The target is the bacterial SMC-Scp complex subunit ScpB: MQKEQLQSILESLIFASDRPVSLKKLAEWMDQSSTSEIQEALDALGQKYKTNEHGIQLEQVAGGFHFRTKVENKAWVQKMMEQKPIRMSRAQLETLAMVAYKQPVTRIEVDEIRGVDSSHMMRTLLDRKLIKIVGVKEVPGRPLLYGTTDDFLEFFNLKDLNDMPSLEQLKELKGDPEAKSDVNLFASDSLPESAEAELSSQEGVSPSNDEELE

The starting design is a 63-residue minibinder: DDDDDFFADPDDRPLTEEDEEEALRKLAEEVGDDGEFPGFSVLAKILIYFAIEFFIDKEDKNQ

Structure prediction before any mutation:
Amino acid sequence: MQKEQLQSILESLIFASDRPVSLKKLAEWMDQSSTSEIQEALDALGQKYKTNEHGIQLEQVAGGFHFRTKVENKAWVQKMMEQKPIRMSRAQLETLAMVAYKQPVTRIEVDEIRGVDSSHMMRTLLDRKLIKIVGVKEVPGRPLLYGTTDDFLEFFNLKDLNDMPSLEQLKELKGDPEAKSDVNLFASDSLPESAEAELSSQEGVSPSNDEELE
Amino acid sequence: DDDDDFFADPDDRPLTEEDEEEALRKLAEEVGDDGEFPGFSVLAKILIYFAIEFFIDKEDKNQ
Repeated sequence: MQKEQLQSILESLIFASDRPVSLKKLAEWMDQSSTSEIQEALDALGQKYKTNEHGIQLEQVAGGFHFRTKVENKAWVQKMMEQKPIRMSRAQLETLAMVAYKQPVTRIEVDEIRGVDSSHMMRTLLDRKLIKIVGVKEVPGRPLLYGTTDDFLEFFNLKDLNDMPSLEQLKELKGDPEAKSDVNLFASDSLPESAEAELSSQEGVSPSNDEELE
Repeated sequence: DDDDDFFADPDDRPLTEEDEEEALRKLAEEVGDDGEFPGFSVLAKILIYFAIEFFIDKEDKNQ
């Protein structure tokens, strides 16, 4: 299959889909091309849309690839749609940050962090599909657990949740000495041991399970 | 408007541009002059600021 034809087909498949299309699905449909060829074609396709000559762009989000209008054309698109700009309130963003960073999290845990009842905010974020129920916490009362959605990732223009800096990275940026040591840069080489070394140095101790003494 | 008589959070009003600029300035104050979150929108940076405010500043004394 010619490279231009592959790009054209990928463009059509992504445009026609009502939701992001994963590379895996594209590879299943485009069985004449390797995953590497498809990725290369997607990269080339994305570069074509990055120029100012196009009013849409190819984005990769959680769940795959889709087209969106460019931010610089937002006012024109809004004028056509007669939609008021969507503005977030401070309470909504605070609540959303708490869910994003502490997920899976209960509403009561969010209330404790915010210091106010967050039930209205949680409902608003659910209605906007920025958060979802992801399970039930195994404690008395079995409260619902919440997490962010793929729509959250799209709304903040993120490829996946790991694009957000971790709390450890933020502590380092803030200059908190404790967090420092650059835990975040490392990953690297030889660090992982510190967790083990800290783990108590004596393995036979904590294991509650191994208490199965009998 | 008036039928929205749910229990309003005092901070439930939409952010203005001034509110956003203030939050970004506070973010720069917290992490130095780096607003270096490349690729992040203004709203995403504000989320980051709130994460710092509520999870790092409040837990400064994590003891």

All structures and binding effects here are computed, not observed.

The binder's second helix lies along a largely hydrophobic surface that includes target Leu93, Ala97, Met98, Tyr101, Phe156 and Leu170. Binder Phe37 and Phe40, in the loop before that helix, rest against target Pro165. The binder's N-terminal loop runs beside target residues 87–91, where binder Leu15 pairs its backbone with Met88. At the edges, acidic binder residues form salt bridges with target Arg87, Arg90 and Lys174.

## Variant 1

Honestly, the D5E+E17D+S41N mutant looks like a wash in the prediction. Binder position 5 stays out of contact, and shortening Glu17 removes only a faint touch on target Arg87. Asn41 sits more closely against target Phe156 than serine does, to no evident benefit. The starting design remains the working design.

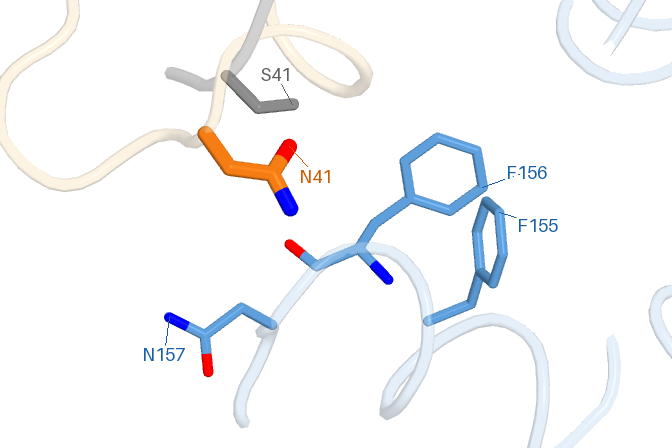
S41N near target Phe155, Phe156 and Asn157, with the old side chain gray, the new one orange and target residues blue. In every panel, a dashed line is a polar contact in that particular model; the description keeps to bonds found in a majority of the models.

## Variant 2

As a variant of the working design, F6R+L47K+F54S is predicted to be a far weaker binder. No reliable pose emerges. Binder Phe6 has no steady contact to lose, but Leu47 nestles among target Leu93, Leu96 and Phe156, and Phe54 covers Met98 and Ile113. Burying a charge and removing a ring are both plausible causes.

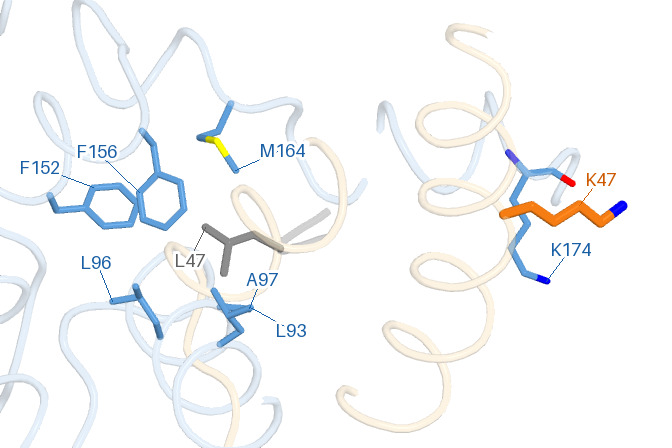
L47K laid onto the earlier pose, among target Leu93, Leu96, Phe152 and Phe156.

## Variant 3

As far as binding the target goes, F37L+A51L+E53L is computed to be severely detrimental. The placement becomes uncertain, so any explanation is tentative. The mutations shrink the binder's cover over target Pro165 and Leu170, add bulk against Tyr101, and remove Glu53's salt bridge to target Arg90.

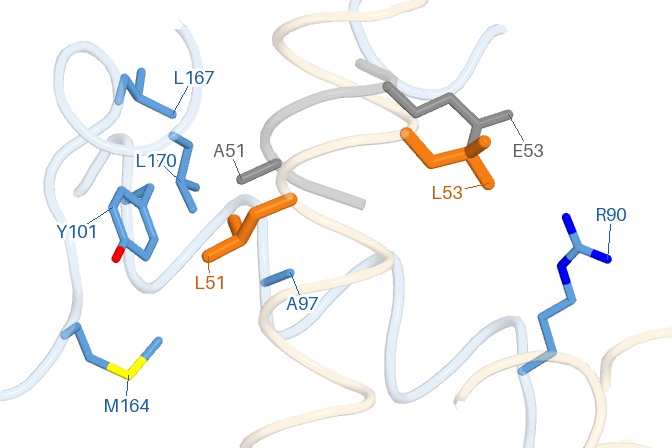
A51L and E53L near target Arg90, Ala97 and Tyr101.

## Variant 4

Change: L15M+D34P+L43F. Predicted effect on the binder's hold: neither tighter nor looser. Met15 loses leucine's contact with target Leu93 but keeps the backbone hydrogen bond to Met88, which needs no particular side chain. Phe43 meets target Phe155 and Phe156 as leucine does, and position 34 stays clear of the interface.

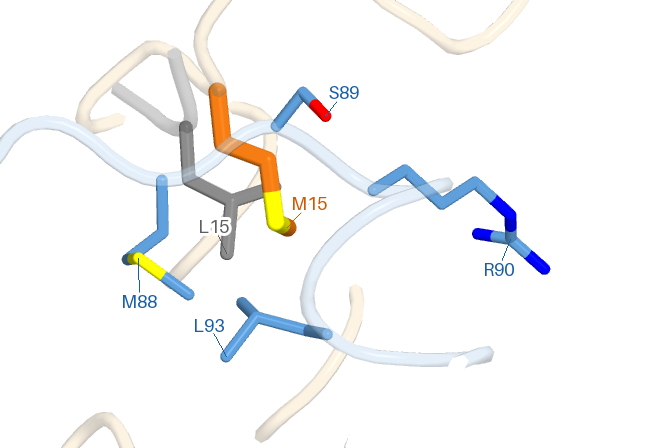
L15M beside target Met88, Ser89, Arg90 and Leu93.

## Variant 5

The L47I+A51I+F54H variant is expected to keep its affinity. Ile47 gives up target Phe152 and Met164, while Ile51 reaches beyond Tyr101 to Ala97 and Leu170. His54 trades packing on target Ile113 for hydrogen bonds to its backbone and to Glu94. Gains and losses may cancel, and position 51 evidently can hold more than alanine.

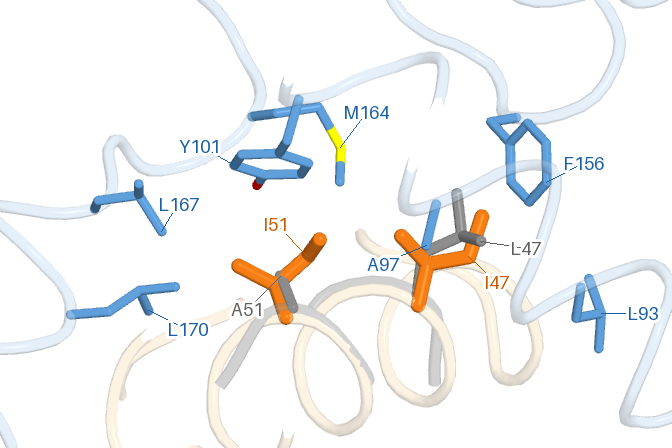
L47I and A51I among target Leu93, Ala97, Tyr101 and Leu170.

## Variant 6

Honestly, the T16W+I48F+A51Y mutant looks like a large step backward in the prediction. It finds no convincing pose. Binder Thr16 only grazes target Arg87, but Ile48 fits against Pro165 and Leu170, and Ala51 faces Tyr101. Rings at both helix positions may overcrowd the interface.

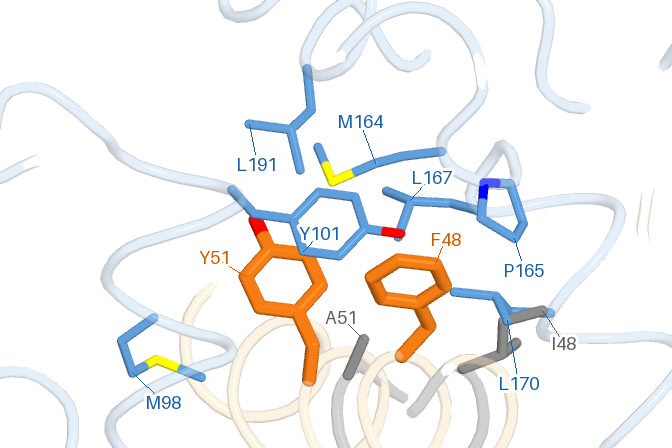
I48F and A51Y near target Tyr101, Pro165 and Leu170.

## Variant 7

As a variant of the working design, D11T+E30V+D57A is predicted to bind about equally well. The binder loses Asp11's salt bridge to target Arg90 and those of Glu30 and Asp57 to Lys174. Thr11 keeps the backbone bonds to target Arg90 and Ala91, Val30 still leans on Lys174, and repulsion near Glu94 eases. These edge ion pairs seem dispensable, perhaps because water competes for them.

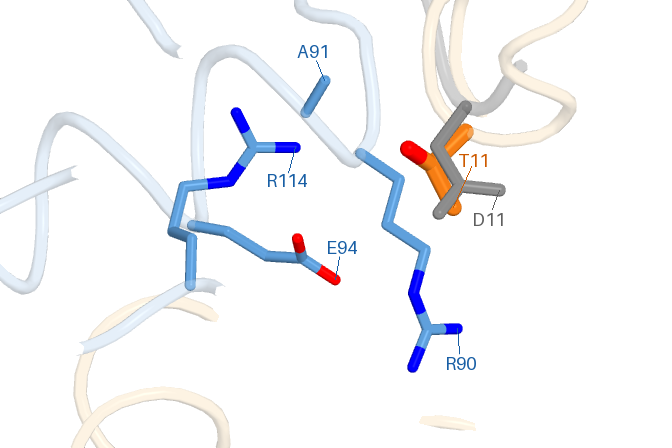
D11T near target Arg90, Ala91 and Glu94.

## Variant 8

As far as binding goes, D11F+V31I+F50M is computed to be detrimental. Phe11 loses both the salt bridge and the backbone bond to target Arg90. Ile31 still meets target Leu173, and Met50 keeps phenylalanine's neighbors. The lost backbone bond, or a poorer fit from flexible methionine, could be responsible.

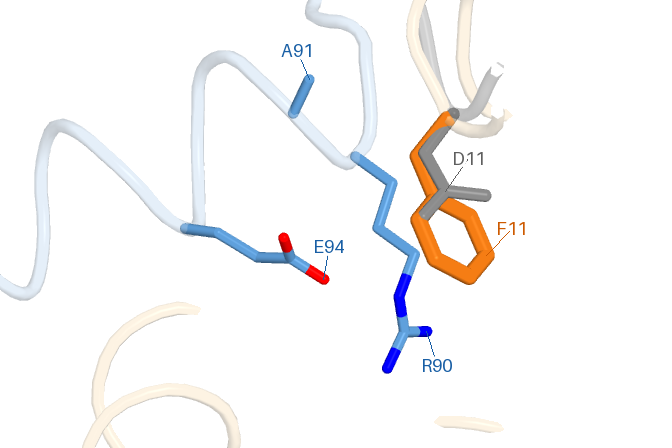
D11F beside target Arg90, Ala91 and Glu94.

## Variant 9

Change: D2E+P10G+D11G+A44M. Predicted effect on the binder's hold: tighter. Where alanine touches only target Phe156, Met44 also reaches Leu158 and Met164, plausibly filling spare hydrophobic space. Positions 2 and 10 remain out of contact, while Gly11 releases target Arg90 and Ala91. The pose shifts too, so no single mutation can take the credit. This becomes the working design.

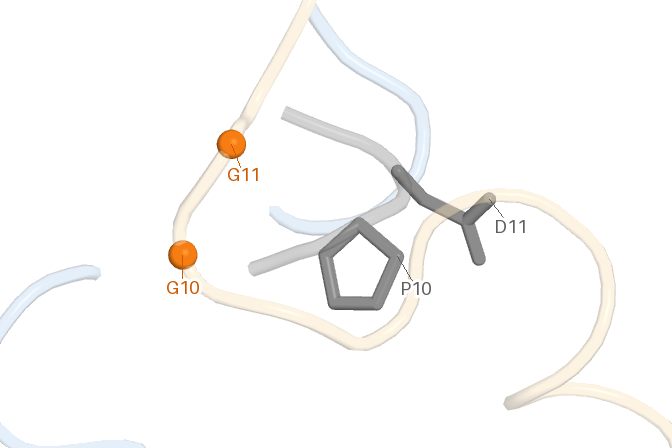
P10G and D11G, with the old binder laid onto the new pose and no target residue close enough to draw.

## Variant 10

The D3E+F37Y+F50Y variant is expected to lose affinity. Position 3 touches nothing steadily. Tyr37 keeps target Pro165 but loses Leu170 and Leu173, whereas Tyr50 retains phenylalanine's contacts with Arg90, Leu93 and Glu94. The added hydroxyls may sit poorly against nonpolar surfaces.

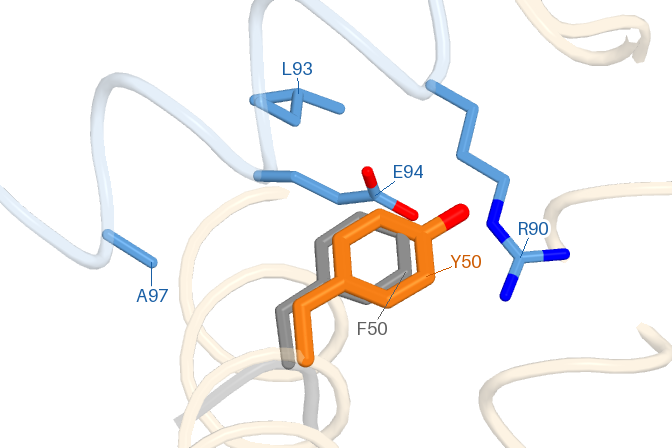
F50Y among target Arg90, Leu93, Glu94 and Ala97.

## Variant 11

Honestly, the R13L+P14A+L15A mutant looks like a step backward in the prediction. All three positions end up off the target, taking away Pro14's packing on target Arg87 and Leu15's backbone bond to Met88. The binder shifts: Leu24 finds target Leu93, but Glu30 and Val31 lose their contacts around Lys174. This loop probably helps set the whole pose.

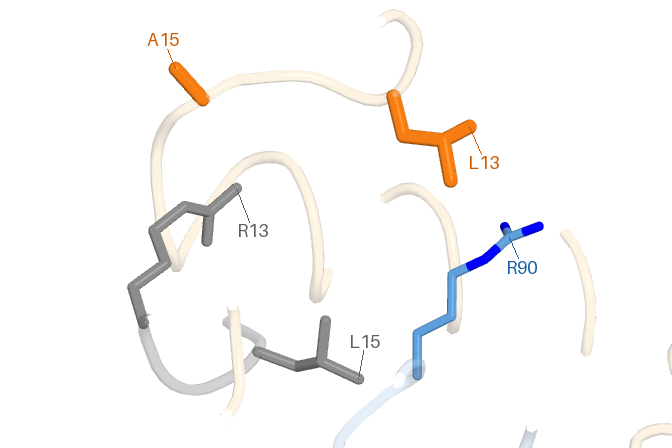
R13L and L15A near target Arg90, with the old binder laid onto the new pose.

## Variant 12

As a variant of the working design, D3E+F6L+S41N+F55L is predicted to be about as effective. Leu55 meets the same target residues as phenylalanine, including Met98, Tyr101 and Ile113, so a ring seems unnecessary. The pose shifts and binder Ile56 gains target Leu167. Binder Phe6 rests on target Arg90 in the working design, a contact Leu6 loses. Positions 3 and 41 add little.

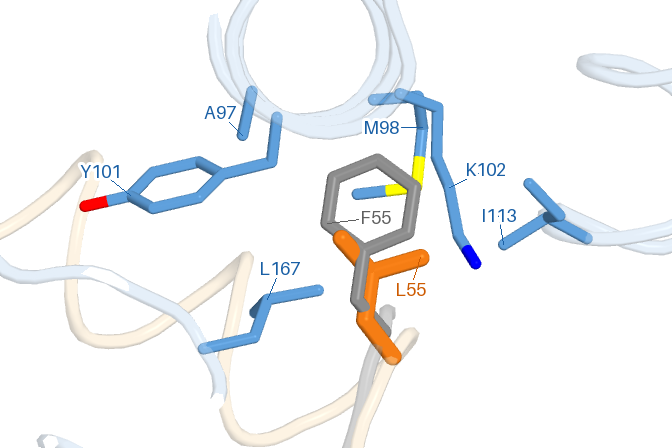
F55L near target Met98, Tyr101 and Ile113, with the old binder laid onto the new pose.

## Variant 13

As far as binding goes, F7Y+E30L+F40H is computed to be detrimental. Tyr7 leaves target Arg90, and Leu30 replaces a salt bridge to Lys174 with packing. His40 bonds to the backbone of target Asp163 but abandons Leu158 and Pro165. Since variant 7 tolerates losing that salt bridge, the lost aromatic contacts are likelier causes.

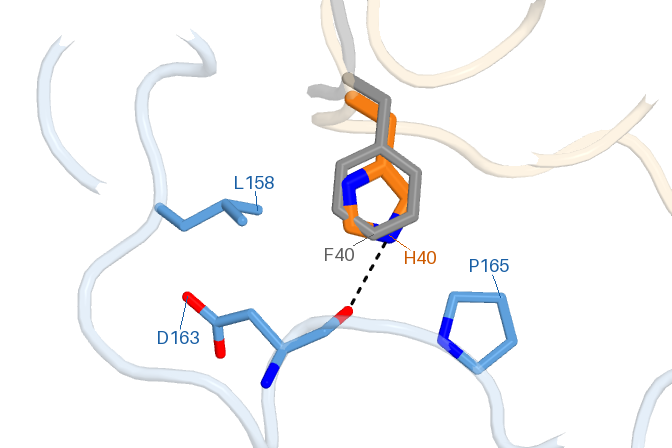
F40H near target Leu158, Asp163 and Pro165, with the old binder laid onto the new pose.

## Variant 14

Change: F6Q+F7M+L43Q+I46M. Predicted effect on the binder's hold: looser. Binder positions 6 and 7 both let go of target Arg90, and Met46, like isoleucine, only brushes Leu93. Gln43 stays against target Phe155 and Phe156 without a hydrogen bond, a potentially costly setting for an amide. The shifted pose also breaks contacts with target Lys174.

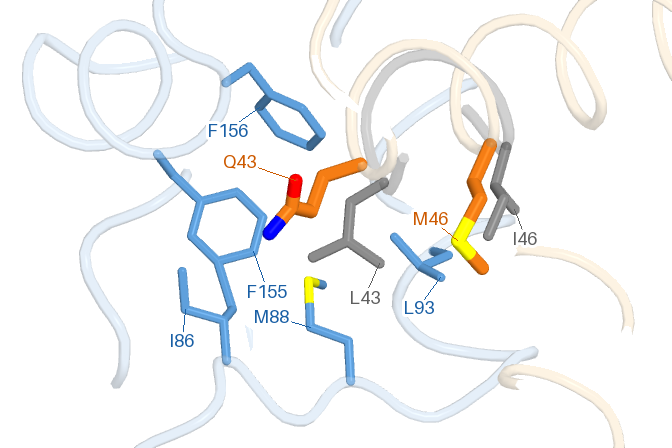
L43Q and I46M near target Leu93, Phe155 and Phe156.

## Variant 15

The E17D+L43Q+L47I variant is expected to gain affinity. This time Gln43 leaves the target's phenylalanines, hydrogen-bonds to the backbone of Ile86 and Met88, and packs on Leu93. In the shifted pose, binder Asp17 and Glu20 form salt bridges with target Arg87. Ile47 trades target Tyr101 and Phe152 for Leu93, which binder Ile46 also meets. Each mutation has appeared before without a gain, so context seems to matter, perhaps by giving the amide its partners. This becomes the working design.

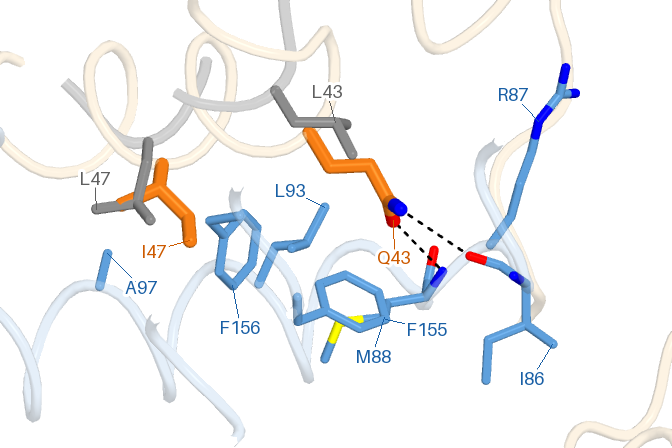
L43Q and L47I near target Ile86, Met88, Leu93 and Phe156.

## Variant 16

Honestly, the D9G+A23L+F55L mutant looks like an improvement in the prediction. Position 9 stays out of contact, and Leu23 just reaches target Arg90. As in variant 12, Leu55 keeps phenylalanine's partners and binder Ile56 gains target Leu167. That variant shows no net gain, so the contacts do not fully explain this one. All three mutations join the working design.

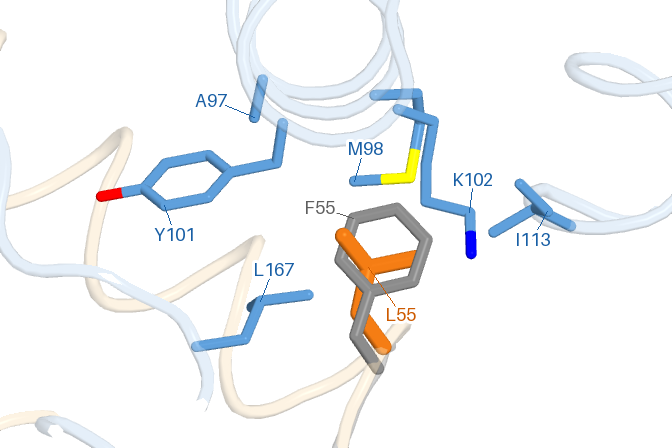
F55L among target Met98, Tyr101, Lys102, Ile113 and Leu167.

## Variant 17

As a variant of the working design, K26R+F37L+D57I is predicted to bind about equally well. Arg26 approaches the like charge of target Arg90, and Ile57 packs on Lys174 in place of a salt bridge. Leu37 loses target Pro165 and Leu170 and only skims Leu173. Binder Gln43 exchanges target Met88 and Leu93 for Phe155. The contacts do not explain why these losses cost so little.

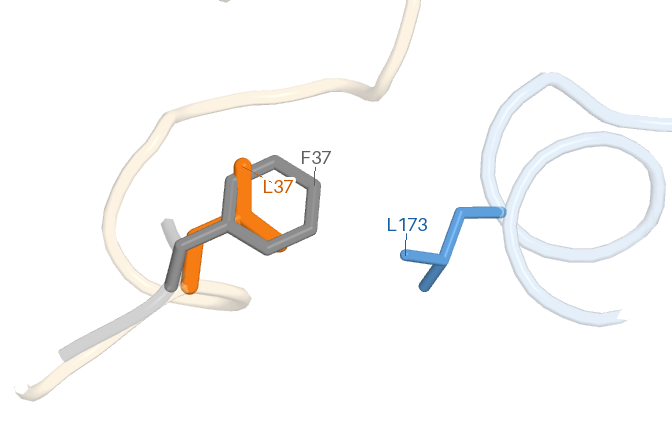
F37L near target Leu173, with the old binder laid onto the new pose.

## Variant 18

As far as binding goes, G11E+Q43Y+F50D is computed to be severely detrimental. No dependable pose remains. Position 11 starts with only glancing contacts, but tyrosine is unlikely to reproduce Gln43's bonds to the target backbone. Aspartate replaces the ring covering target Leu93 and puts a negative charge near Glu94. Either could disrupt the fit.

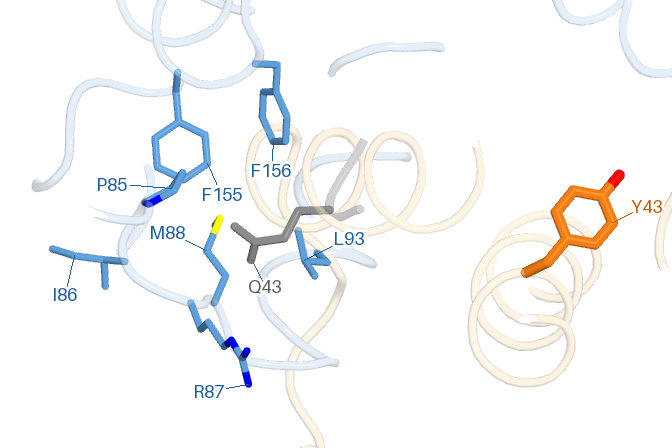
Q43Y laid onto the earlier pose, near target Ile86, Met88, Leu93 and Phe155.

## What the target wants

The best design is variant 16, which carries the mutations of variants 9 and 15 as well as its own. It is predicted to bind far better than the start, with a confidently modelled interface.

Its sequence is: DEDDDFFAGGGDRPLTDEDEEELLRKLAEEVGDDGEFPGFSVQMKIIIYFAIEFLIDKEDKNQ

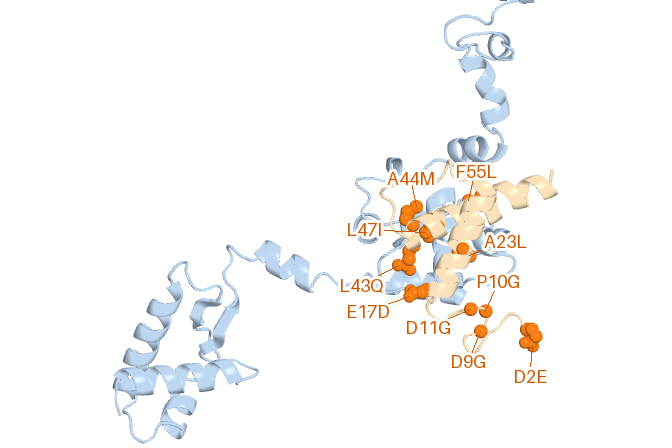
The whole final complex, target pale blue and binder pale orange, with side chains that differ from the start as orange spheres.

The predictions favor a mostly hydrophobic face on the binder's second helix: methionine at 44 against target Phe156 and Met164, leucine or isoleucine at 47, and isoleucine at 48 against Pro165 and Leu170. Phenylalanine suits 50 and 54, though histidine is tolerated at 54. Alanine or isoleucine fits 51, and leucine suffices at 55.

Around this core, they favor phenylalanine at binder position 40, phenylalanine or leucine at 37, and an intact Pro14–Leu15 segment along target Arg87 and Met88. Glutamine suits 43 when it can reach the target backbone, with acids at 17 and 20 facing Arg87. Salt bridges to target Lys174 appear optional.

They disfavor designs with charges at binder positions 47 or 50, serine at 54, rings at 48 and 51, or more polar rings at 37 and 40. All of these come from combined mutations, so individual blame remains an inference.